# Fitting a nanobody to the helices of FliS

How do you grip a helical surface where greasy side chains lie among small hydroxyls and charges of both signs? You have to cover the hydrocarbon without stranding a polar group. That is our problem on FliS, a flagellar export chaperone from Domibacillus, and our binder is a nanobody.

Here is the target sequence: MNRKQAREMYVQNAIATASPVEMASLLLQESIKCMKKAKVSMEGSNRFEQNLHLKRAQQCIMEIVPFLNEKTKEGQSVSIVYRRINAMLVEANVKSDLVLIDEAERMVSSLYQAWQDSRKPQ

Here is the starting nanobody: QVQLVETGGGLVQPGGSLKLSCAASGSVYGIGKMGWYRQAPGKQRELVATMNLLGLIKSEDSVKGRFTISRDNAKNTVYLQMNSLKPEDTAVYYCNARDDVDGPIDYWGQGTQVTVSS

Folding the sequences together gives this model.
């Protein structure tokens, strides 16, 4: 098992045992890392690695959605943000659009910050 | 980089209602928290209500139960439903959006006047 494979297994195991806030935080962090790797792959014209990293980023984003309460108006509004990020990553992959990845990363970072703020004592 | 456009202010009688709207445009992808502040003549600008991307609300005690903040994240728009308005609610109401990714950076609208008078 190489270093990359060991890290991926560690992240997946941590997600599997995490609270909802910890799970969301880990998934959003992993998505950011994958988007950064995708940008590097895209700049190097490595279509295979570009697709691999963007699909992983999308998977991480969409794994959060089932835990949102979409029966309420508030939960529907929150889930829209995740679905928009996913759509942006799909388009960025198809068009090899670095700007669109940067914009998606900013949205993910905003979500990550909101989850971190929810962990702080009042 | 971010423009905020408020609508919905005006003159109402005590006990009346108004709904404020604020749409964000431009470089909105880093915006997490949005909300409303107000400033009465001779007073400092004060928090009315904010909501983050998770739907978590913070509001001033004097408006709880009377004012309701909501967001439409598809439109990057925040609303303030103001009910049971009192003369003390008279102020210029400002939309705020906060970018904590590149910042902290606060963006402000031009403000909309709310006047509660007989």

Nothing here is measured; every structure and outcome is a prediction. Numbering runs sequentially along each chain, without an antibody scheme.

At the outset, the binder's CDR1 loop lies against target Met107 and Ser110, CDR2 reaches target Ala114 and Trp115, and CDR3 meets target Arg106. Every mutation is made in the best binder so far, which we call the parent.

## Glycine 30 to alanine, glycine 32 to alanine

This CDR1 variant is predicted to be a badly compromised binder. Ala30 keeps the backbone hydrogen bond to target Ser110, and Ala32 now rests against that serine, but binder Tyr29 loses target Met88. Added methyl groups may distort the loop, though we cannot blame either alone.

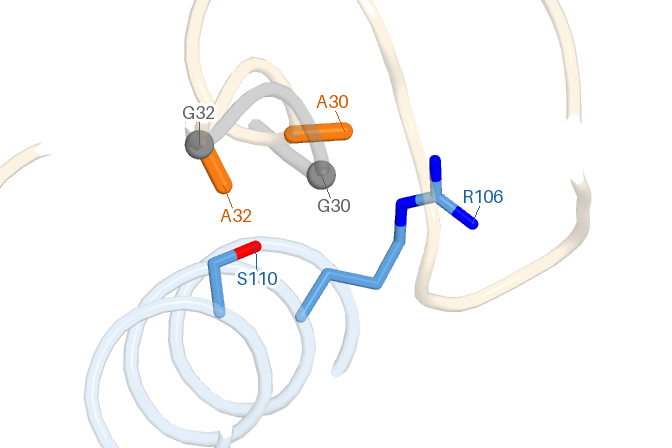
Glycines 30 and 32 to alanine near target Arg106 and Ser110, with old side chains gray, new ones orange and target residues blue. Throughout, dashed lines are the polar contacts of just the one model drawn; the description keeps to bonds found in a majority of the models.

## Valine 28 to isoleucine, tyrosine 29 to threonine

Against the parent, this CDR1 pair is predicted to do better, and we carry both forward. Neither residue at 28 makes steady contact. Thr29 gives up the tyrosine's packing on target Met88 and Glu103, keeps its packing and backbone bond with Met107, and hydrogen-bonds to Arg106. Binder framework Asn76 also gains a bond to target Arg84. The credit cannot be divided between the mutations.

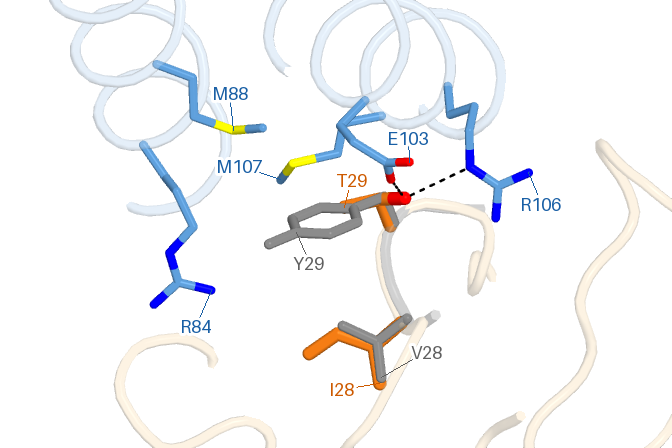
Valine 28 to isoleucine and tyrosine 29 to threonine, with target Arg84, Met88, Glu103, Arg106 and Met107.

## Valine 101 to threonine

The model says this CDR3 mutation weakens the interface. Valine lies against target Arg106, Ser109 and Ser110; threonine keeps only the arginine, while binder Leu56 picks up target Gln122. The shapes are similar, so trading a methyl for a hydroxyl probably costs useful packing.

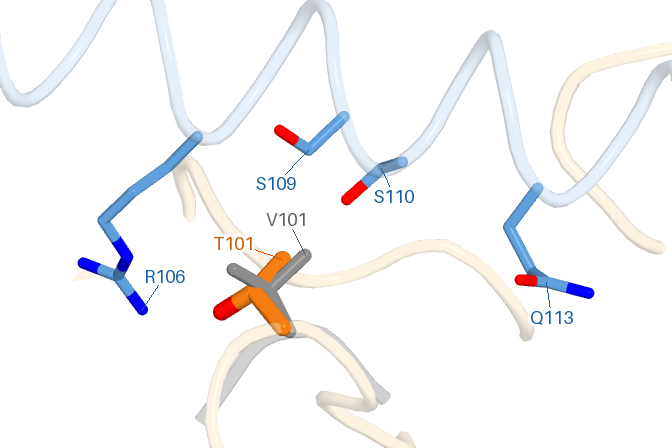
Valine 101 to threonine, with target Arg106, Ser109, Ser110 and Gln113.

## Valine 101 to phenylalanine

The aromatic variant is also expected to be a compromised binder. The ring touches target Arg106 and Ser109 but loses Ser110, although binder Thr29 gains packing on target Glu103. Being nonpolar is apparently not enough.

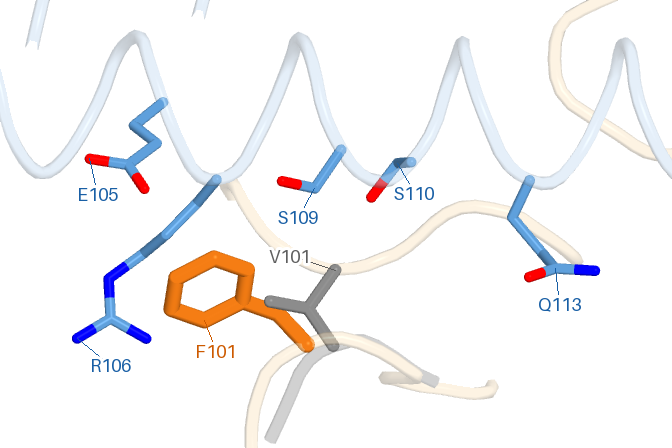
Valine 101 to phenylalanine, with target Glu105, Arg106, Ser109, Ser110 and Gln113.

## Valine 101 to methionine

Compared with the parent, methionine is predicted to be far worse. It keeps both target serines but loses Arg106. Each replacement drops part of valine's footprint, suggesting that a compact, branched hydrocarbon fits best. Valine stays.

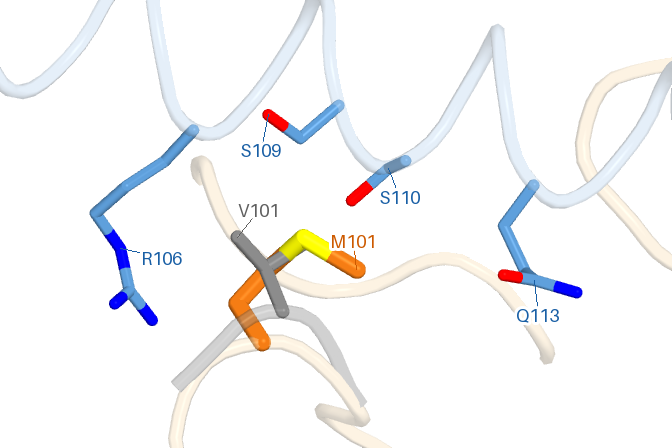
Valine 101 to methionine, with target Arg106, Ser109, Ser110 and Gln113.

## Glycine 30 to aspartate, aspartate 102 to serine

The model says these mutations severely weaken the interface, and it cannot place the binder reliably. In the parent, Gly30 bonds through its backbone to target Ser110, and CDR3's Asp102 forms a salt bridge with target Arg106. Crowding the first or removing the second could be responsible.

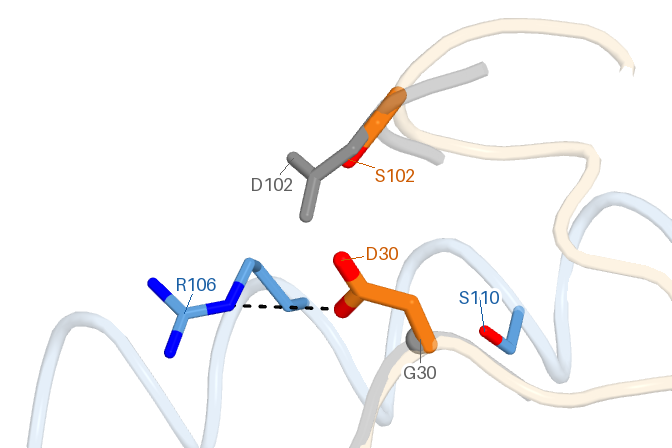
Glycine 30 to aspartate and aspartate 102 to serine, with target Arg106 and Ser110.

## Leucine 54 to methionine

This CDR2 variant behaves as an improved binder in the prediction and becomes the parent. Leucine touches target Ala114 and Trp115; methionine keeps both and reaches Val78 and Tyr82. Its longer, flexible chain seems to fill this hydrophobic patch better. Nearby, binder Asn52 now engages target Ala114 and Asp117.

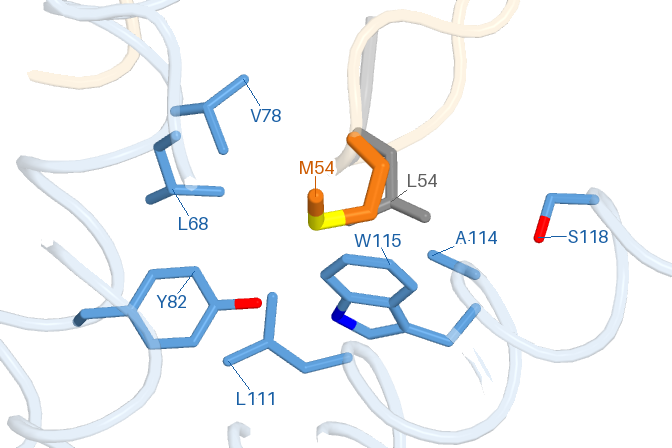
Leucine 54 to methionine, with target residues including Val78, Tyr82, Ala114 and Trp115.

## Glycine 32 to asparagine

Set against the parent, this CDR1 mutation is predicted to be better, so we keep it. Glycine has no lasting contact, whereas asparagine rests on target Ala114 and hydrogen-bonds to Asp117. Binder Thr29 also gains a backbone bond to target Ser110. An amide is a natural partner for a carboxylate, which plausibly explains the gain.

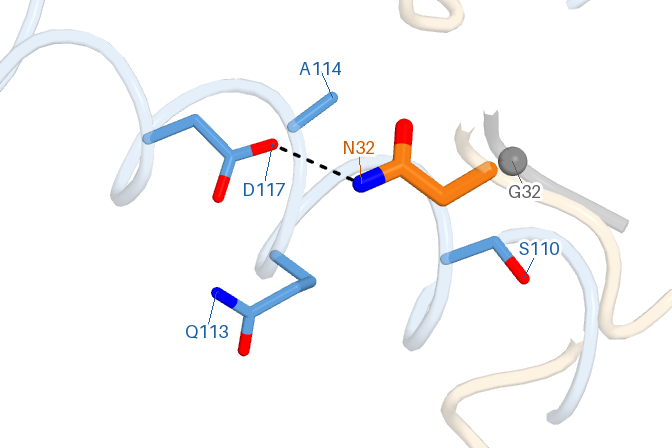
Glycine 32 to asparagine, with target Ser110, Gln113, Ala114 and Asp117.

## Asparagine 52 to glycine

The model says this CDR2 mutation weakens the interface. Asn52 packs against target Ala114 and hydrogen-bonds to its backbone and to Asp117. Glycine does none of this, so the amide appears to earn its place.

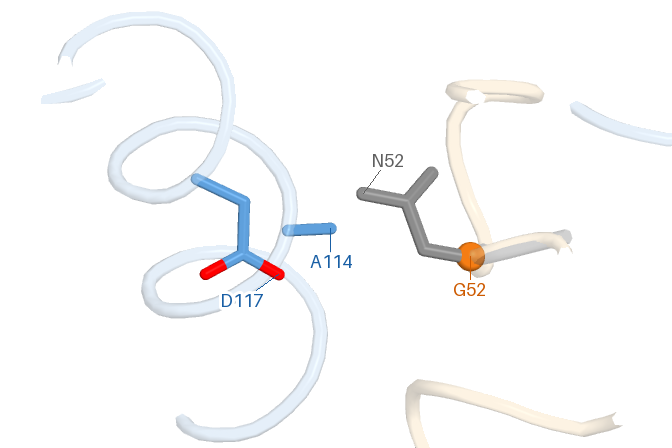
Asparagine 52 to glycine, with target Ala114 and Asp117.

## Threonine 29 to aspartate

This variant is predicted to bind about as well as the parent, which we retain. Aspartate trades threonine's hydrogen bonds to target Glu103 and Arg106 for packing and a salt bridge with that arginine. The backbone bonds to target Met107 and Ser110 persist, and they may matter more than the side chain.

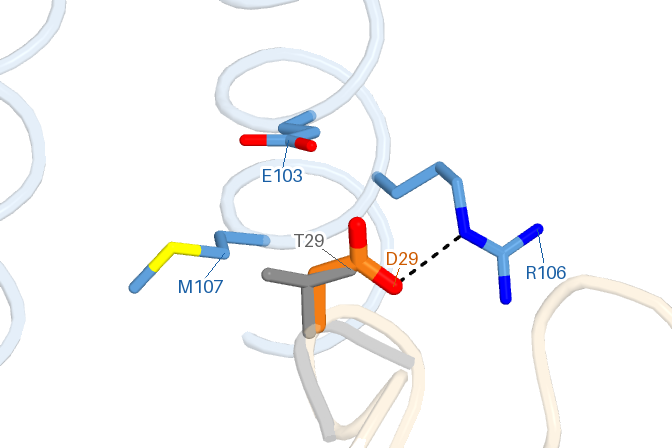
Threonine 29 to aspartate, with target Glu103, Arg106 and Met107.

## Glycine 30 to proline, aspartate 100 to arginine

Relative to the parent, the prediction is far worse. Proline, which has no backbone NH, touches target Met107 but loses the bond to Ser110. Binder Thr29 loses its bonds to target Glu103, Arg106 and Ser110, while binder Asp99 picks up that serine. In CDR3, Asp100 only grazes target Gln113, and arginine finds no steady partner. A disrupted CDR1 seems likely, though proline is not tested alone.

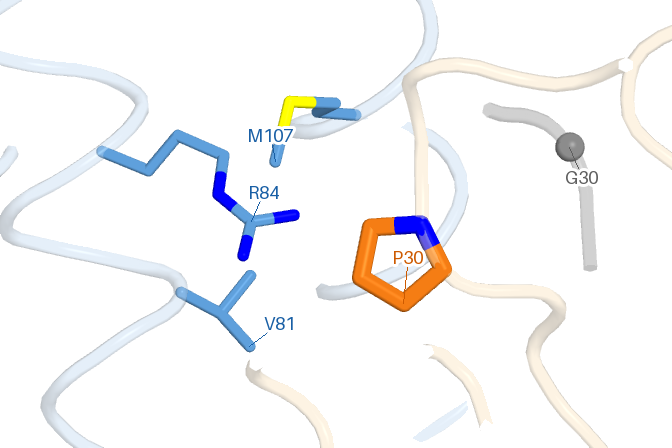
Glycine 30 to proline, with the old binder laid onto the new pose, near target Val81, Arg84 and Met107.

## Threonine 29 to lysine, asparagine 52 to leucine

The model says this pair greatly weakens the interface, leaving no trustworthy arrangement to inspect. Lysine would bring positive charge near target Arg106, and leucine cannot make the asparagine's hydrogen bonds to target Ala114 and Asp117. Either could contribute.

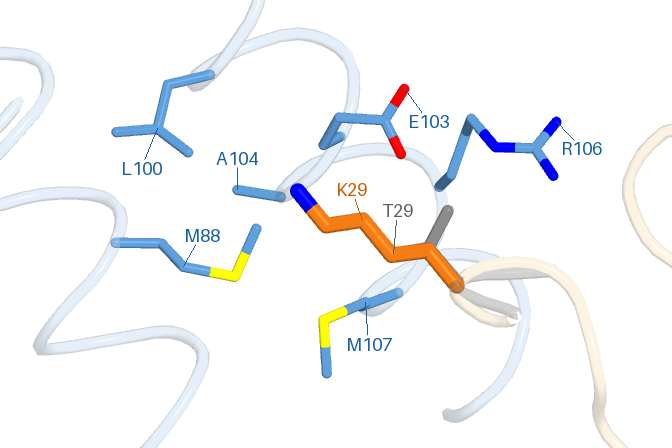
Threonine 29 to lysine, laid onto the parent's pose, with target residues including Glu103, Arg106 and Met107.

## Lysine 33 to alanine

This CDR1 variant behaves, in the model, much like the parent, and is not adopted. The salt bridge to target Asp117 disappears, and binder Asp100 now sits near that like charge. The contacts do not explain why this costs so little; perhaps binder Asn32 and Asn52 already satisfy the carboxylate.

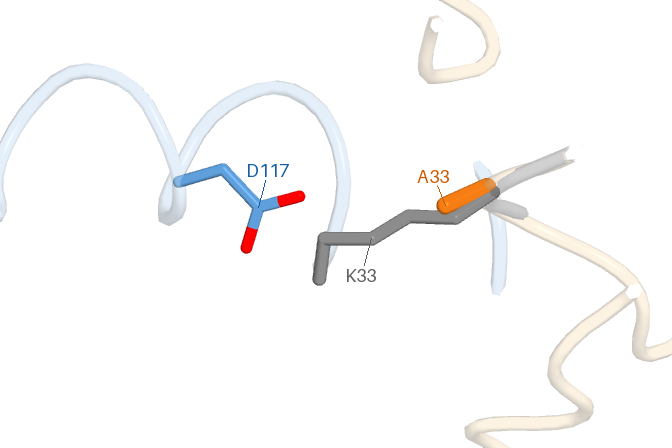
Lysine 33 to alanine, with target Asp117.

## Threonine 29 to tyrosine

Against the parent, restoring tyrosine is predicted to be about equivalent, so threonine stays. The ring packs on target Met88 and Glu103 in place of threonine's side-chain hydrogen bonds, and binder Asp99 loses its salt bridge to target Arg106. The backbone bonds survive again. This cautions us against crediting threonine alone for the earlier gain.

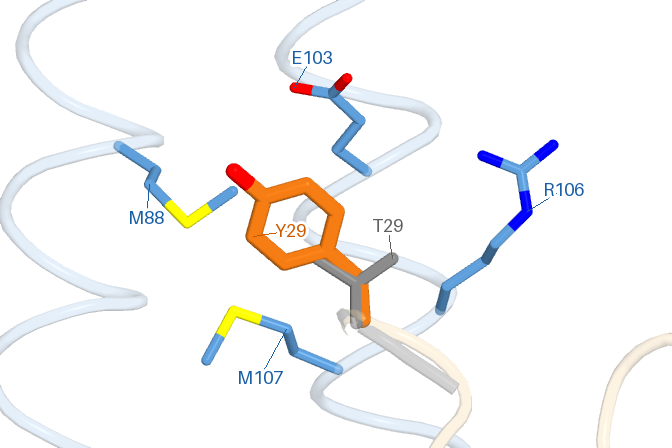
Threonine 29 to tyrosine, with target Met88, Glu103, Arg106 and Met107.

## Isoleucine 31 to valine, leucine 53 to phenylalanine

The model says these mutations weaken the interface drastically, and the binder's position becomes uncertain. In the parent, CDR1's Ile31 hardly meets the target, while CDR2's Leu53 sits against target Ser110 and Leu111. A ring may be too bulky there, but the valine could also unsettle its loop.

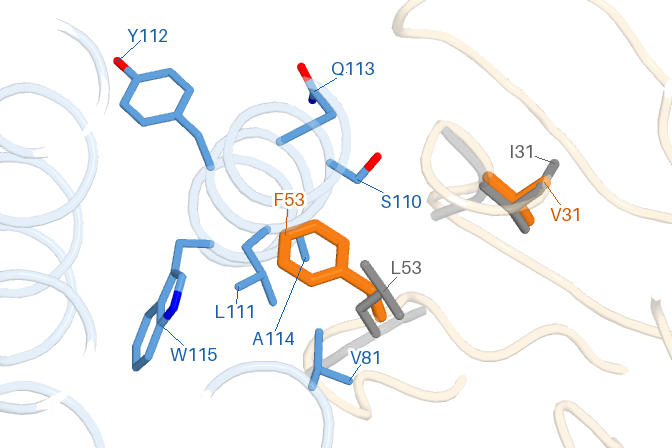
Isoleucine 31 to valine and leucine 53 to phenylalanine, laid onto the parent's pose, with target residues including Ser110 and Leu111.

## Isoleucine 31 to leucine

This variant is expected to be equivalent to the parent and is not kept. Both isomers merely brush target Ser110, so moving the branch probably changes little that the target can feel.

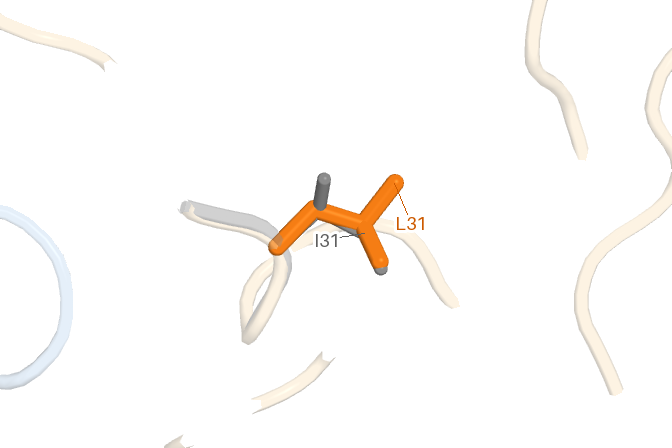
Isoleucine 31 to leucine, with no target residue close enough to be drawn.

## What FliS asks of a binder

The best design combines valine 28 to isoleucine, tyrosine 29 to threonine, glycine 32 to asparagine and leucine 54 to methionine. It is predicted to bind far better than the start, with a confidently modelled interface.

Here is its sequence: QVQLVETGGGLVQPGGSLKLSCAASGSITGINKMGWYRQAPGKQRELVATMNLMGLIKSEDSVKGRFTISRDNAKNTVYLQMNSLKPEDTAVYYCNARDDVDGPIDYWGQGTQVTVSS

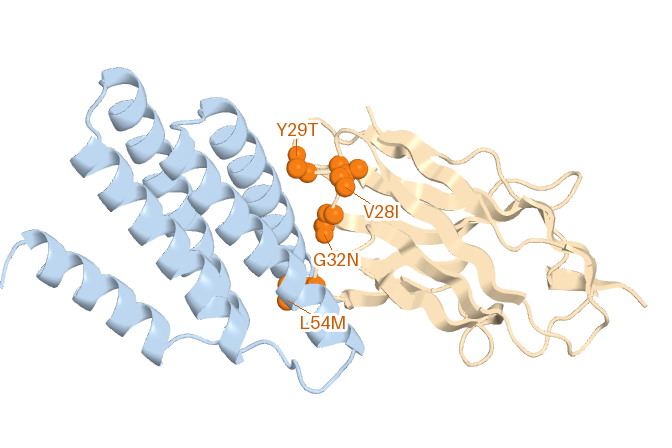
The final complex, target pale blue and binder pale orange, with side chains that differ from the start as orange spheres.

The predictions favor a flexible hydrophobe, methionine, at binder position 54, reaching target Val78, Tyr82, Ala114 and Trp115. They favor amides at binder positions 32 and 52, facing target Ala114 and Asp117, and compact valine at binder position 101, beside target Arg106 and Ser109.

They also favor preserving CDR1's backbone bonds to target Met107 and Ser110. With those intact, binder position 29 accepts threonine, aspartate or tyrosine. Binder Lys33 seems dispensable, and position 31 tolerates leucine.

In the model, binder Asp99 and Asp102 pair with target Arg106, while framework Arg71, Asn73, Ala74 and Asn76 hold the target helix from Ser77 to Arg84, though none is tested alone.

Avoid stripping the amide from binder position 52, or making 101 larger or polar. Be wary of replacing binder Gly30 or Leu53, or putting lysine at 29: those designs are all predicted to be far worse, although each carries a second mutation that may share the blame.